# Mutating a nanobody against an HPr domain-containing protein

A helical leucine stands at the centre of this site on the target, an HPr domain-containing protein from Eubacteriales. Around it lie serines, other aliphatic residues and a neighbouring patch of strands.

Target sequence: MRSCKVQVKNPTGLHLRPAGNLCKEALKYKSMVTFNFNGGTANAKSVLSVLGACVKCGDEIELVCEGEDEEKALETLTSFIESGLGE

Starting nanobody (VHH): EVQLVESGGGLVQPGGSLTLSCAASGFTIDGRNSAWYRQAPGKKRELVAGILRSGRLVYMDSVKGRFTISRDNAKNSVYLQMNSLRAEDTAVYYCATLFSSRRGGRRSFGKELWGQGTLVTVSS

In silico complex, binder last:
């Protein structure tokens, strides 16, 4: 299991478009992909779960990857989040 | 047994309306995130509308103003009212609800529970 803290910089936070982009990228990996925020855990492979976390612009989340490709997943997804999730 | 059952799909002319229903059994939808997704042939499944546990509504841009998601906790059901239907709305529509499981301690993932889908065809 590997984890990294990363800030969400999207103007709408993890709303529909960035949540969908995160989910689409996370689905490329076999590892479990979750994030911790505000005392809860969200499944990054579920748009509905990501939306329910209510992450806003400027919030920090802890991305967690666990599985055979966990290190590649963490590296790629951290970079994708830092780059604004394709926005 | 825990399940979602969609109904209300069918053939409709452009400009027409349909109401999709999603009945939950074996659990209560109150306090859960629910959504309608759709998948057109050859395309990826996409979120159409969501209703979060807080009551907050989410819509994809192309359906805003035409579709309305709602939840009736007394009937344990989620609905999608679809108005002003277009050919591009043709798809299998799926209901999903975030169903969490617990395993030792407080950490858990939300897993989506899915229905079988209901076909909506918009054609003249």
């Amino acid at each position: 299991m590997r984890s990294c803290k990363v800030q969400v910089k999207n103007p709408t936070g993890l709303h529909l478009r960035p949540a969908g982009n995160l989910c689409k990228e996370a689905l490329k990996y076999k590892s479990m992909v979750t994030f911790n925020f505000n005392g809860g855990t969200a499944n990054a492979k579920s748009v509905l779960s990501v939306l329910g976390a209510c992450v806003k612009c400027g919030d920090e989340i802890e991305l967690v990857c666990e599985g055979e490709d966990e290190e590649k997943a963490l590296e790629t997804l951290t970079s994708f989040i830092e780059s604004g999730l394709g926005e | 047994e825990v399940q979602l059952v969609e109904s209300g799909g069918g053939l409709v002319q452009p400009g027409g309306s349909l109401t999709l229903s999603c009945a939950a059994s074996g659990f209560t939808i109150d306090g859960r995130n629910s959504a309608w997704y759709r998948q057109a042939p050859g395309k990826k499944r996409e979120l159409v509308a969501g209703i979060l546990r807080s009551g907050r509504l989410v819509y994809m841009d192309s359906v805003k103003g035409r579709f309305t998601i709602s939840r009736d906790n007394a009937k344990n059901s989620v609905y999608l009212q679809m108005n002003s239907l277009r050919a591009e709305d043709t798809a299998v529509y799926y209901c999903a609800t975030l169903f969490s499981s617990r395993r030792g301690g407080r950490r858990s993932f939300g897993k989506e529970l899915w229905g079988q889908g209901t076909l909506v065809t918009v054609s003249s």

Every structure here is predicted, and the effect of each mutation is inferred from the computed interface rather than measured. Numbering is sequential along each chain and follows no antibody scheme.

The central leucine is target L48. At the start, binder N33 and A35 in CDR1 rest against it, and N33 also hydrogen-bonds to its backbone. Binder L47 in the framework meets target V47, and binder L52 in CDR2 meets target L51. CDR3 reaches from target S46 and S49 across to the strands.

## L98Y

Q: Binder L98 sits in CDR3. How does a tyrosine fare in its place?

A: L98Y underperforms the starting design by a wide margin in silico. The leucine lies against target S49, whereas the mutant cannot be placed on the target with confidence. A rigid aromatic ring may be too large for this spot. The starting sequence remains the working design.

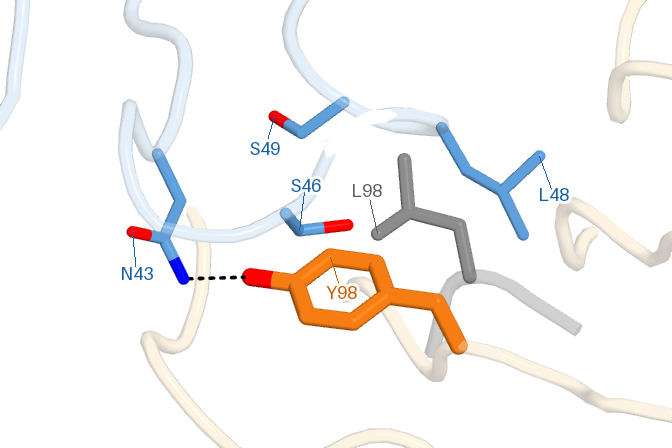
L98Y beside target N43, S46, L48 and S49, with the old side chain in gray, the new one in orange and target residues in blue. Each close-up shows one of several predicted models, with close polar atoms joined by dashes; the discussion ignores those that don't recur across predictions.

## L98Q

Q: What happens with glutamine at the same position?

A: With L98Q, predicted binding is essentially unchanged. The glutamine keeps the contact with target S49, touches L48 and forms a hydrogen bond to S46. A flexible polar chain seems to fit, though the cost of taking its amide out of water may cancel the value of the new bond. The working design keeps L98.

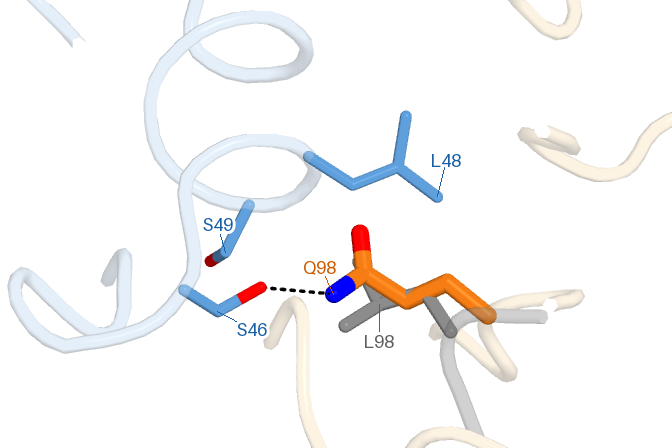
L98Q with target S46, L48 and S49.

## E112L

Q: What does replacing the CDR3 glutamate E112 with leucine do?

A: E112L sharply reduces predicted binding. The glutamate lies against target S46 and hydrogen-bonds to it, and without it no reliable binding arrangement emerges. A leucine side chain cannot accept a hydrogen bond, which suggests that the polar interaction matters. E112 stays.

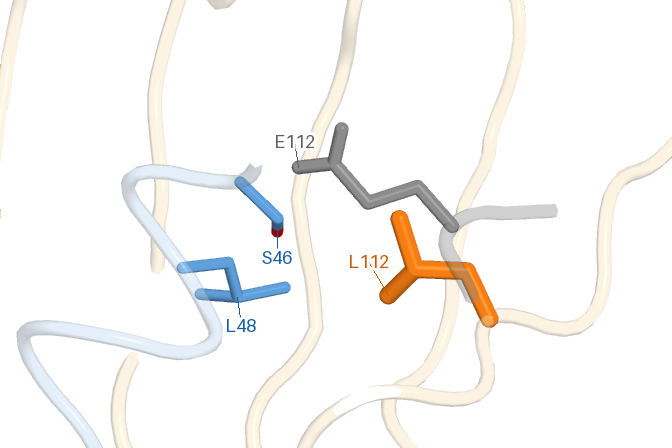
E112L near target S46 and L48.

## S108G+F109L

Q: Two CDR3 neighbours shrink together, S108 to glycine and F109 to leucine. What is the result?

A: S108G+F109L outperforms the working design in silico. Binder S108 only grazes target T41, and the glycine has no consistent contact. Binder F109 covers target M32, T34 and T41, while the leucine keeps M32 and T34. Elsewhere, binder L47 loses its contact with target V47.

These losses do not explain the gain. Leucine may sit more comfortably on the strands, or glycine may let the loop relax, but neither mutation is tested alone. Both are carried forward.

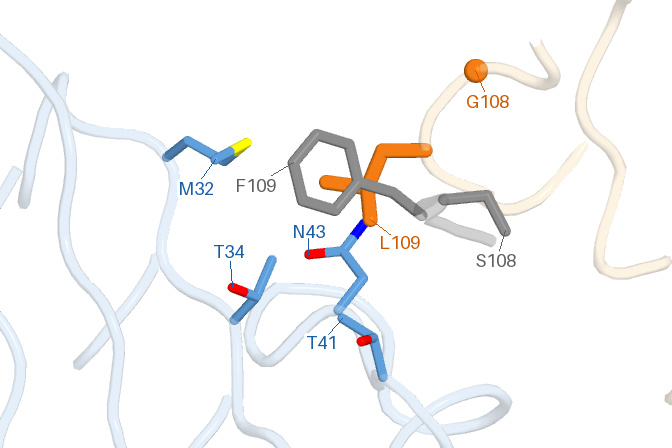
S108G+F109L with target M32, T34, T41 and N43.

## R107I

Q: How does the design respond when R107, next along CDR3, becomes isoleucine?

A: Predicted binding is reduced by R107I. Neither side chain touches the target consistently, so the contacts offer no explanation. A β-branched hydrophobic residue might alter the loop's preferred shape. The arginine is retained.

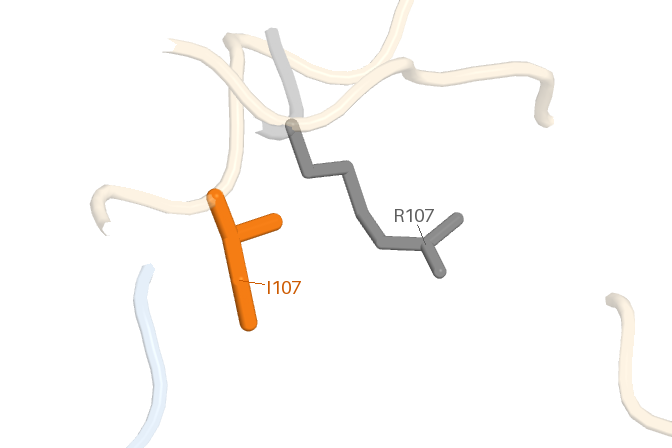
R107I, with the old binder laid onto the new pose and no target residue close enough to draw.

## E112V

Q: What is the effect of valine at binder position 112?

A: The E112V mutant falls far below the working design in silico. In that design, E112 contacts target S46 and L48, and hydrogen-bonds to S46 and to the backbone of V47 and L48. The mutant has no dependable pose.

A carboxylate is well suited to a serine hydroxyl and the exposed backbone NH groups at the start of a helix. That is probably its role here, and valine cannot fill it. The mutation is dropped.

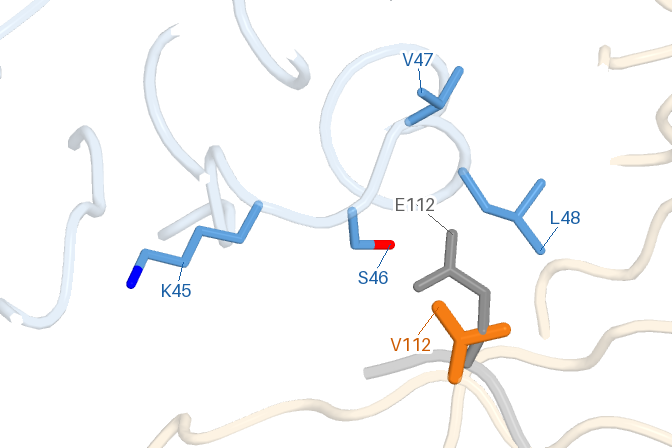
E112V laid onto the earlier design's pose, with target K45, S46, V47 and L48.

## A35W+L52H

Q: What follows from putting tryptophan at CDR1 position 35 and histidine at CDR2 position 52?

A: A35W+L52H greatly reduces predicted binding. Beforehand, binder A35 touches target L48 and binder L52 touches target L51. Afterwards, the complex is too uncertain for contacts to be assigned. Tryptophan could crowd L48, and histidine could be too polar for L51, but their effects cannot be separated. Neither is kept.

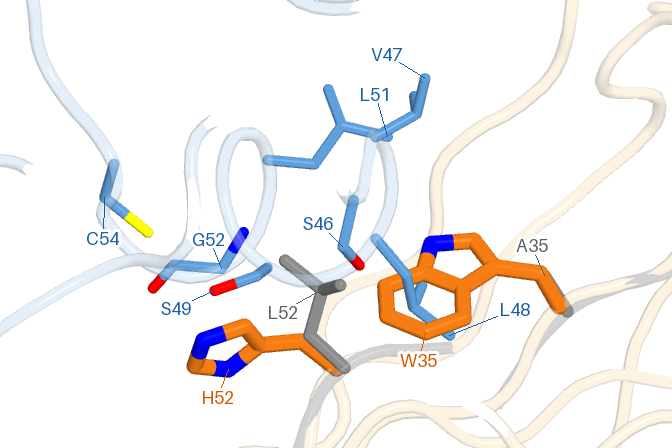
A35W+L52H laid onto the earlier design's pose, with target residues including V47, L48, L51 and G52.

## T97Y

Q: How does tyrosine compare with threonine at position 97, at the base of CDR3?

A: T97Y underperforms heavily in silico. Either residue only brushes target L48, but contacts shift elsewhere. Binder N33 loses its hydrogen bond to the L48 backbone, and binder G110 loses its backbone hydrogen bond to target N43. Meanwhile, binder Y37 bonds to the L48 backbone and binder L47 regains target V47.

The larger residue appears to nudge the nanobody into a less favorable position. The working design keeps T97.

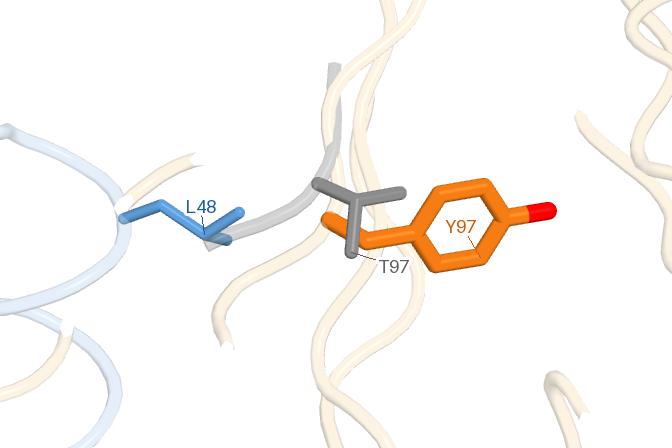
T97Y next to target L48.

## Y59L

Q: Y59 in CDR2 becomes leucine. How does the mutant compare?

A: Y59L lowers predicted binding. Tyrosine and leucine alike make only glancing contact with target L16, so the interface contacts do not account for the drop. The ring may help support the nanobody's own structure. Y59 remains.

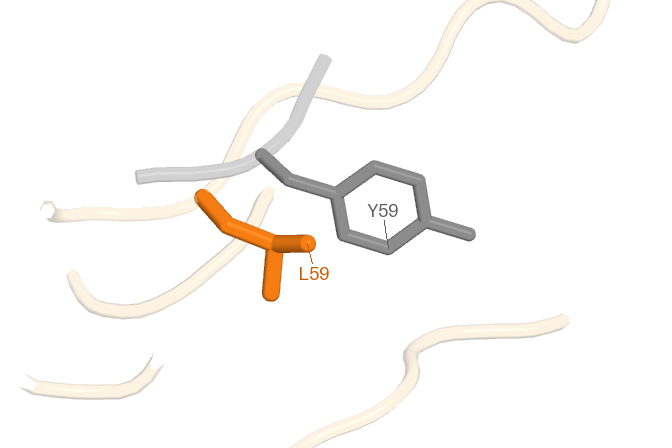
Y59L, with no target residue near enough to be shown.

## L98F

Q: What does phenylalanine do at CDR3 position 98?

A: Predicted binding is much reduced with L98F. The leucine fits against target L48 and S49, while the mutant yields no trustworthy placement. Tyrosine behaves similarly and glutamine is tolerated, so aromatic bulk is a likelier problem than polarity. L98 stays in place.

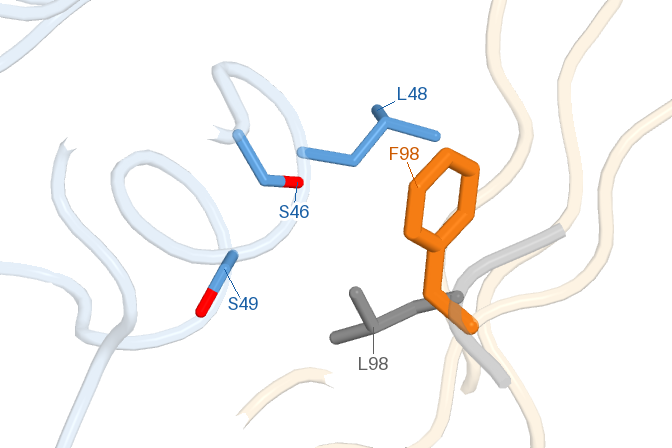
L98F with target S46, L48 and S49.

## G110K

Q: What happens when G110 in CDR3 acquires a lysine side chain?

A: G110K improves predicted binding. The backbone hydrogen bond to target N43 is present before and after, and the lysine adds no contact that would explain the gain. Replacing glycine may restrict the loop to a useful shape, or the charge may help indirectly. K110 joins G108 and L109 in the working design.

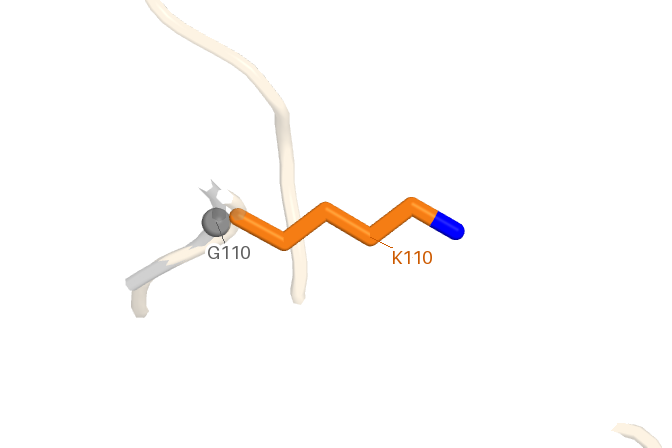
G110K, with no target residue close enough to appear.

## L52M

Q: How does methionine fare in place of the CDR2 leucine at position 52?

A: In silico, L52M outperforms the working design. The leucine contacts target L51 and G52, whereas methionine contacts only L51. The benefit may come from fit, since an unbranched, flexible hydrophobic chain can adapt to the surface of the target leucine. M52 is carried forward.

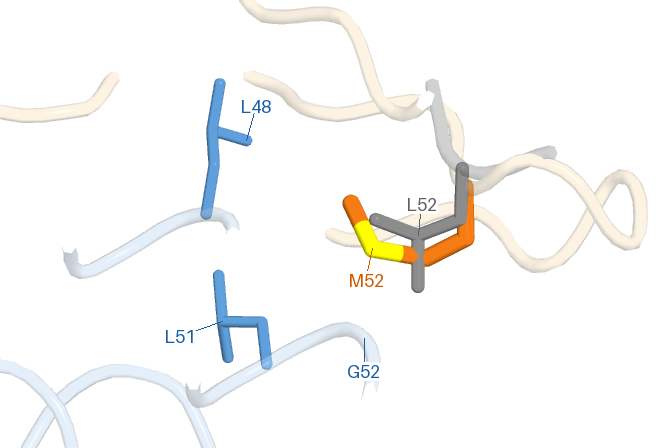
L52M with target L48, L51 and G52.

## S34W

Q: What comes of exchanging S34 in CDR1 for tryptophan?

A: S34W underperforms in silico. Position 34 hardly touches target L48 in either form. However, binder N33 loses its hydrogen bond to the L48 backbone, and binder E112 loses its bond to the backbone of target V47. Binder Y37 gains a bond to the L48 backbone, binder L47 meets target V47, and binder K44 is no longer near the like charge of target K24.

The rearrangement resembles that of T97Y, and the gains apparently fail to cover the losses. S34 is retained.

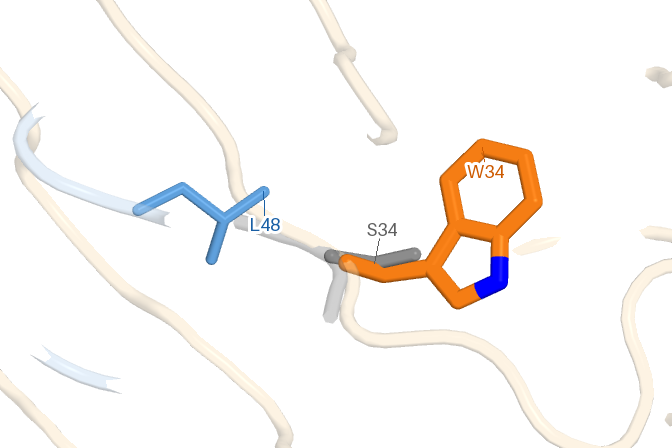
S34W beside target L48.

## R107I+E112V

Q: How do the CDR3 mutations R107I and E112V behave together?

A: R107I+E112V brings a large fall in predicted binding. Binder R107 has no stable contact to lose, but E112 holds hydrogen bonds to target S46 and the V47 and L48 backbone. The mutant has no convincing pose. E112V alone had a similar effect on an earlier working design, so it is probably enough to explain this result. Both mutations are discarded.

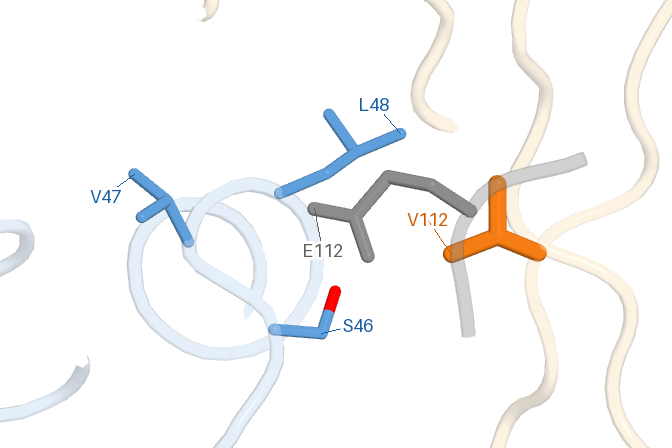
The E112V mutation with target S46, V47 and L48.

## M52E

Q: What is the effect of glutamate at CDR2 position 52, now a methionine?

A: M52E leaves predicted binding far weaker. Methionine rests on target L51, and with glutamate the nanobody's position becomes uncertain. Pressing a charge against a leucine is likely to be costly, which fits the better showing of both leucine and methionine here. The working design keeps M52.

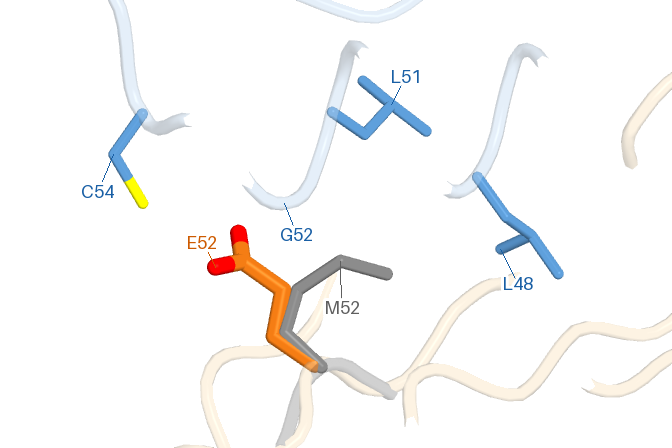
M52E laid onto the earlier design's pose, with target L48, L51, G52 and C54.

## E112V with M52 and K110 present

Q: What does E112V do by itself now that the working design includes M52 and K110?

A: E112V again underperforms severely in silico. Valine removes the carboxylate that engages target S46 and the backbone of V47 and L48, and no well-defined complex results. The gains at other positions do not appear to compensate, and E112 is kept.

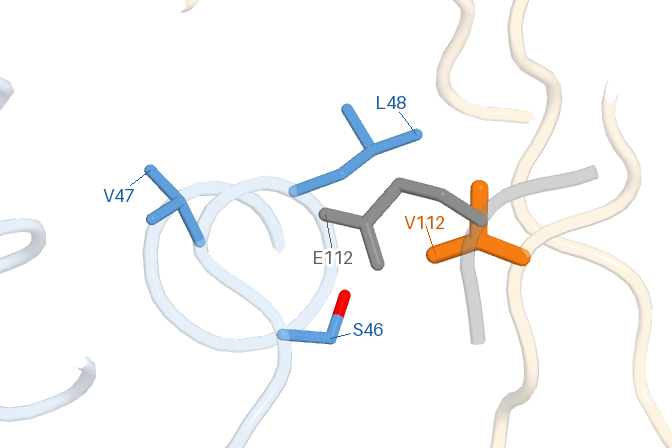
E112V alongside target S46, V47 and L48.

## L52M+S108G+F109L+G110K

The best design overall carries L52M+S108G+F109L+G110K. It far outperforms the starting nanobody in silico, and its interface is predicted with moderate confidence.

Final sequence: EVQLVESGGGLVQPGGSLTLSCAASGFTIDGRNSAWYRQAPGKKRELVAGIMRSGRLVYMDSVKGRFTISRDNAKNSVYLQMNSLRAEDTAVYYCATLFSSRRGGRRGLKKELWGQGTLVTVSS

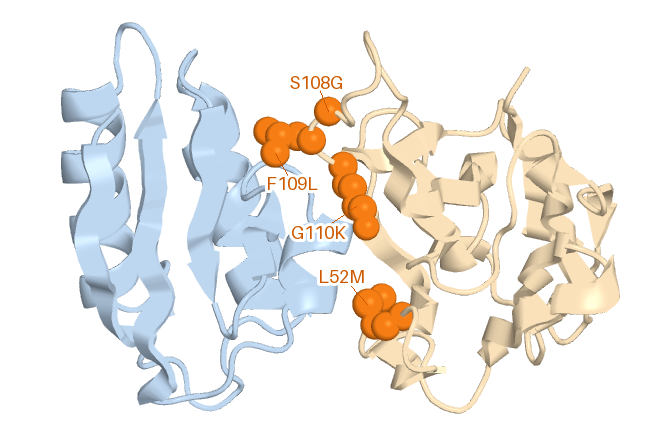
The whole final complex, with the target in pale blue, the binder in pale orange and side chains that differ from the start as orange spheres.

The predictions favor a binder that surrounds target L48 with modest side chains and satisfies the polar groups nearby. The clearest preference is for glutamate at binder position 112, bonded to target S46 and the backbone of V47 and L48. Binder N33 also bonds to the L48 backbone, with the small A35 alongside. Binder position 98 suits leucine or glutamine against target L48 and S49.

Around that centre, the predictions favor a hydrophobic residue at binder position 52 facing target L51, with methionine the best of those tried. On the strands, they favor binder L109 against target M32 and T34, introduced together with G108, and binder K110 with its backbone bond to target N43. In the final model, binder L47 and V58 also cover target L16, V58 reaches target H15, and binder K44 lies near the like charge of target K24, though no mutant tests these positions.

The computed outcomes argue against aliphatic replacements for binder E112, aromatic rings at 98 and a negative charge at 52. They also disfavor large aromatics at 34 and 97, and the A35W+L52H pair. R107 and Y59 fare better than their aliphatic replacements despite having little or no contact with the target.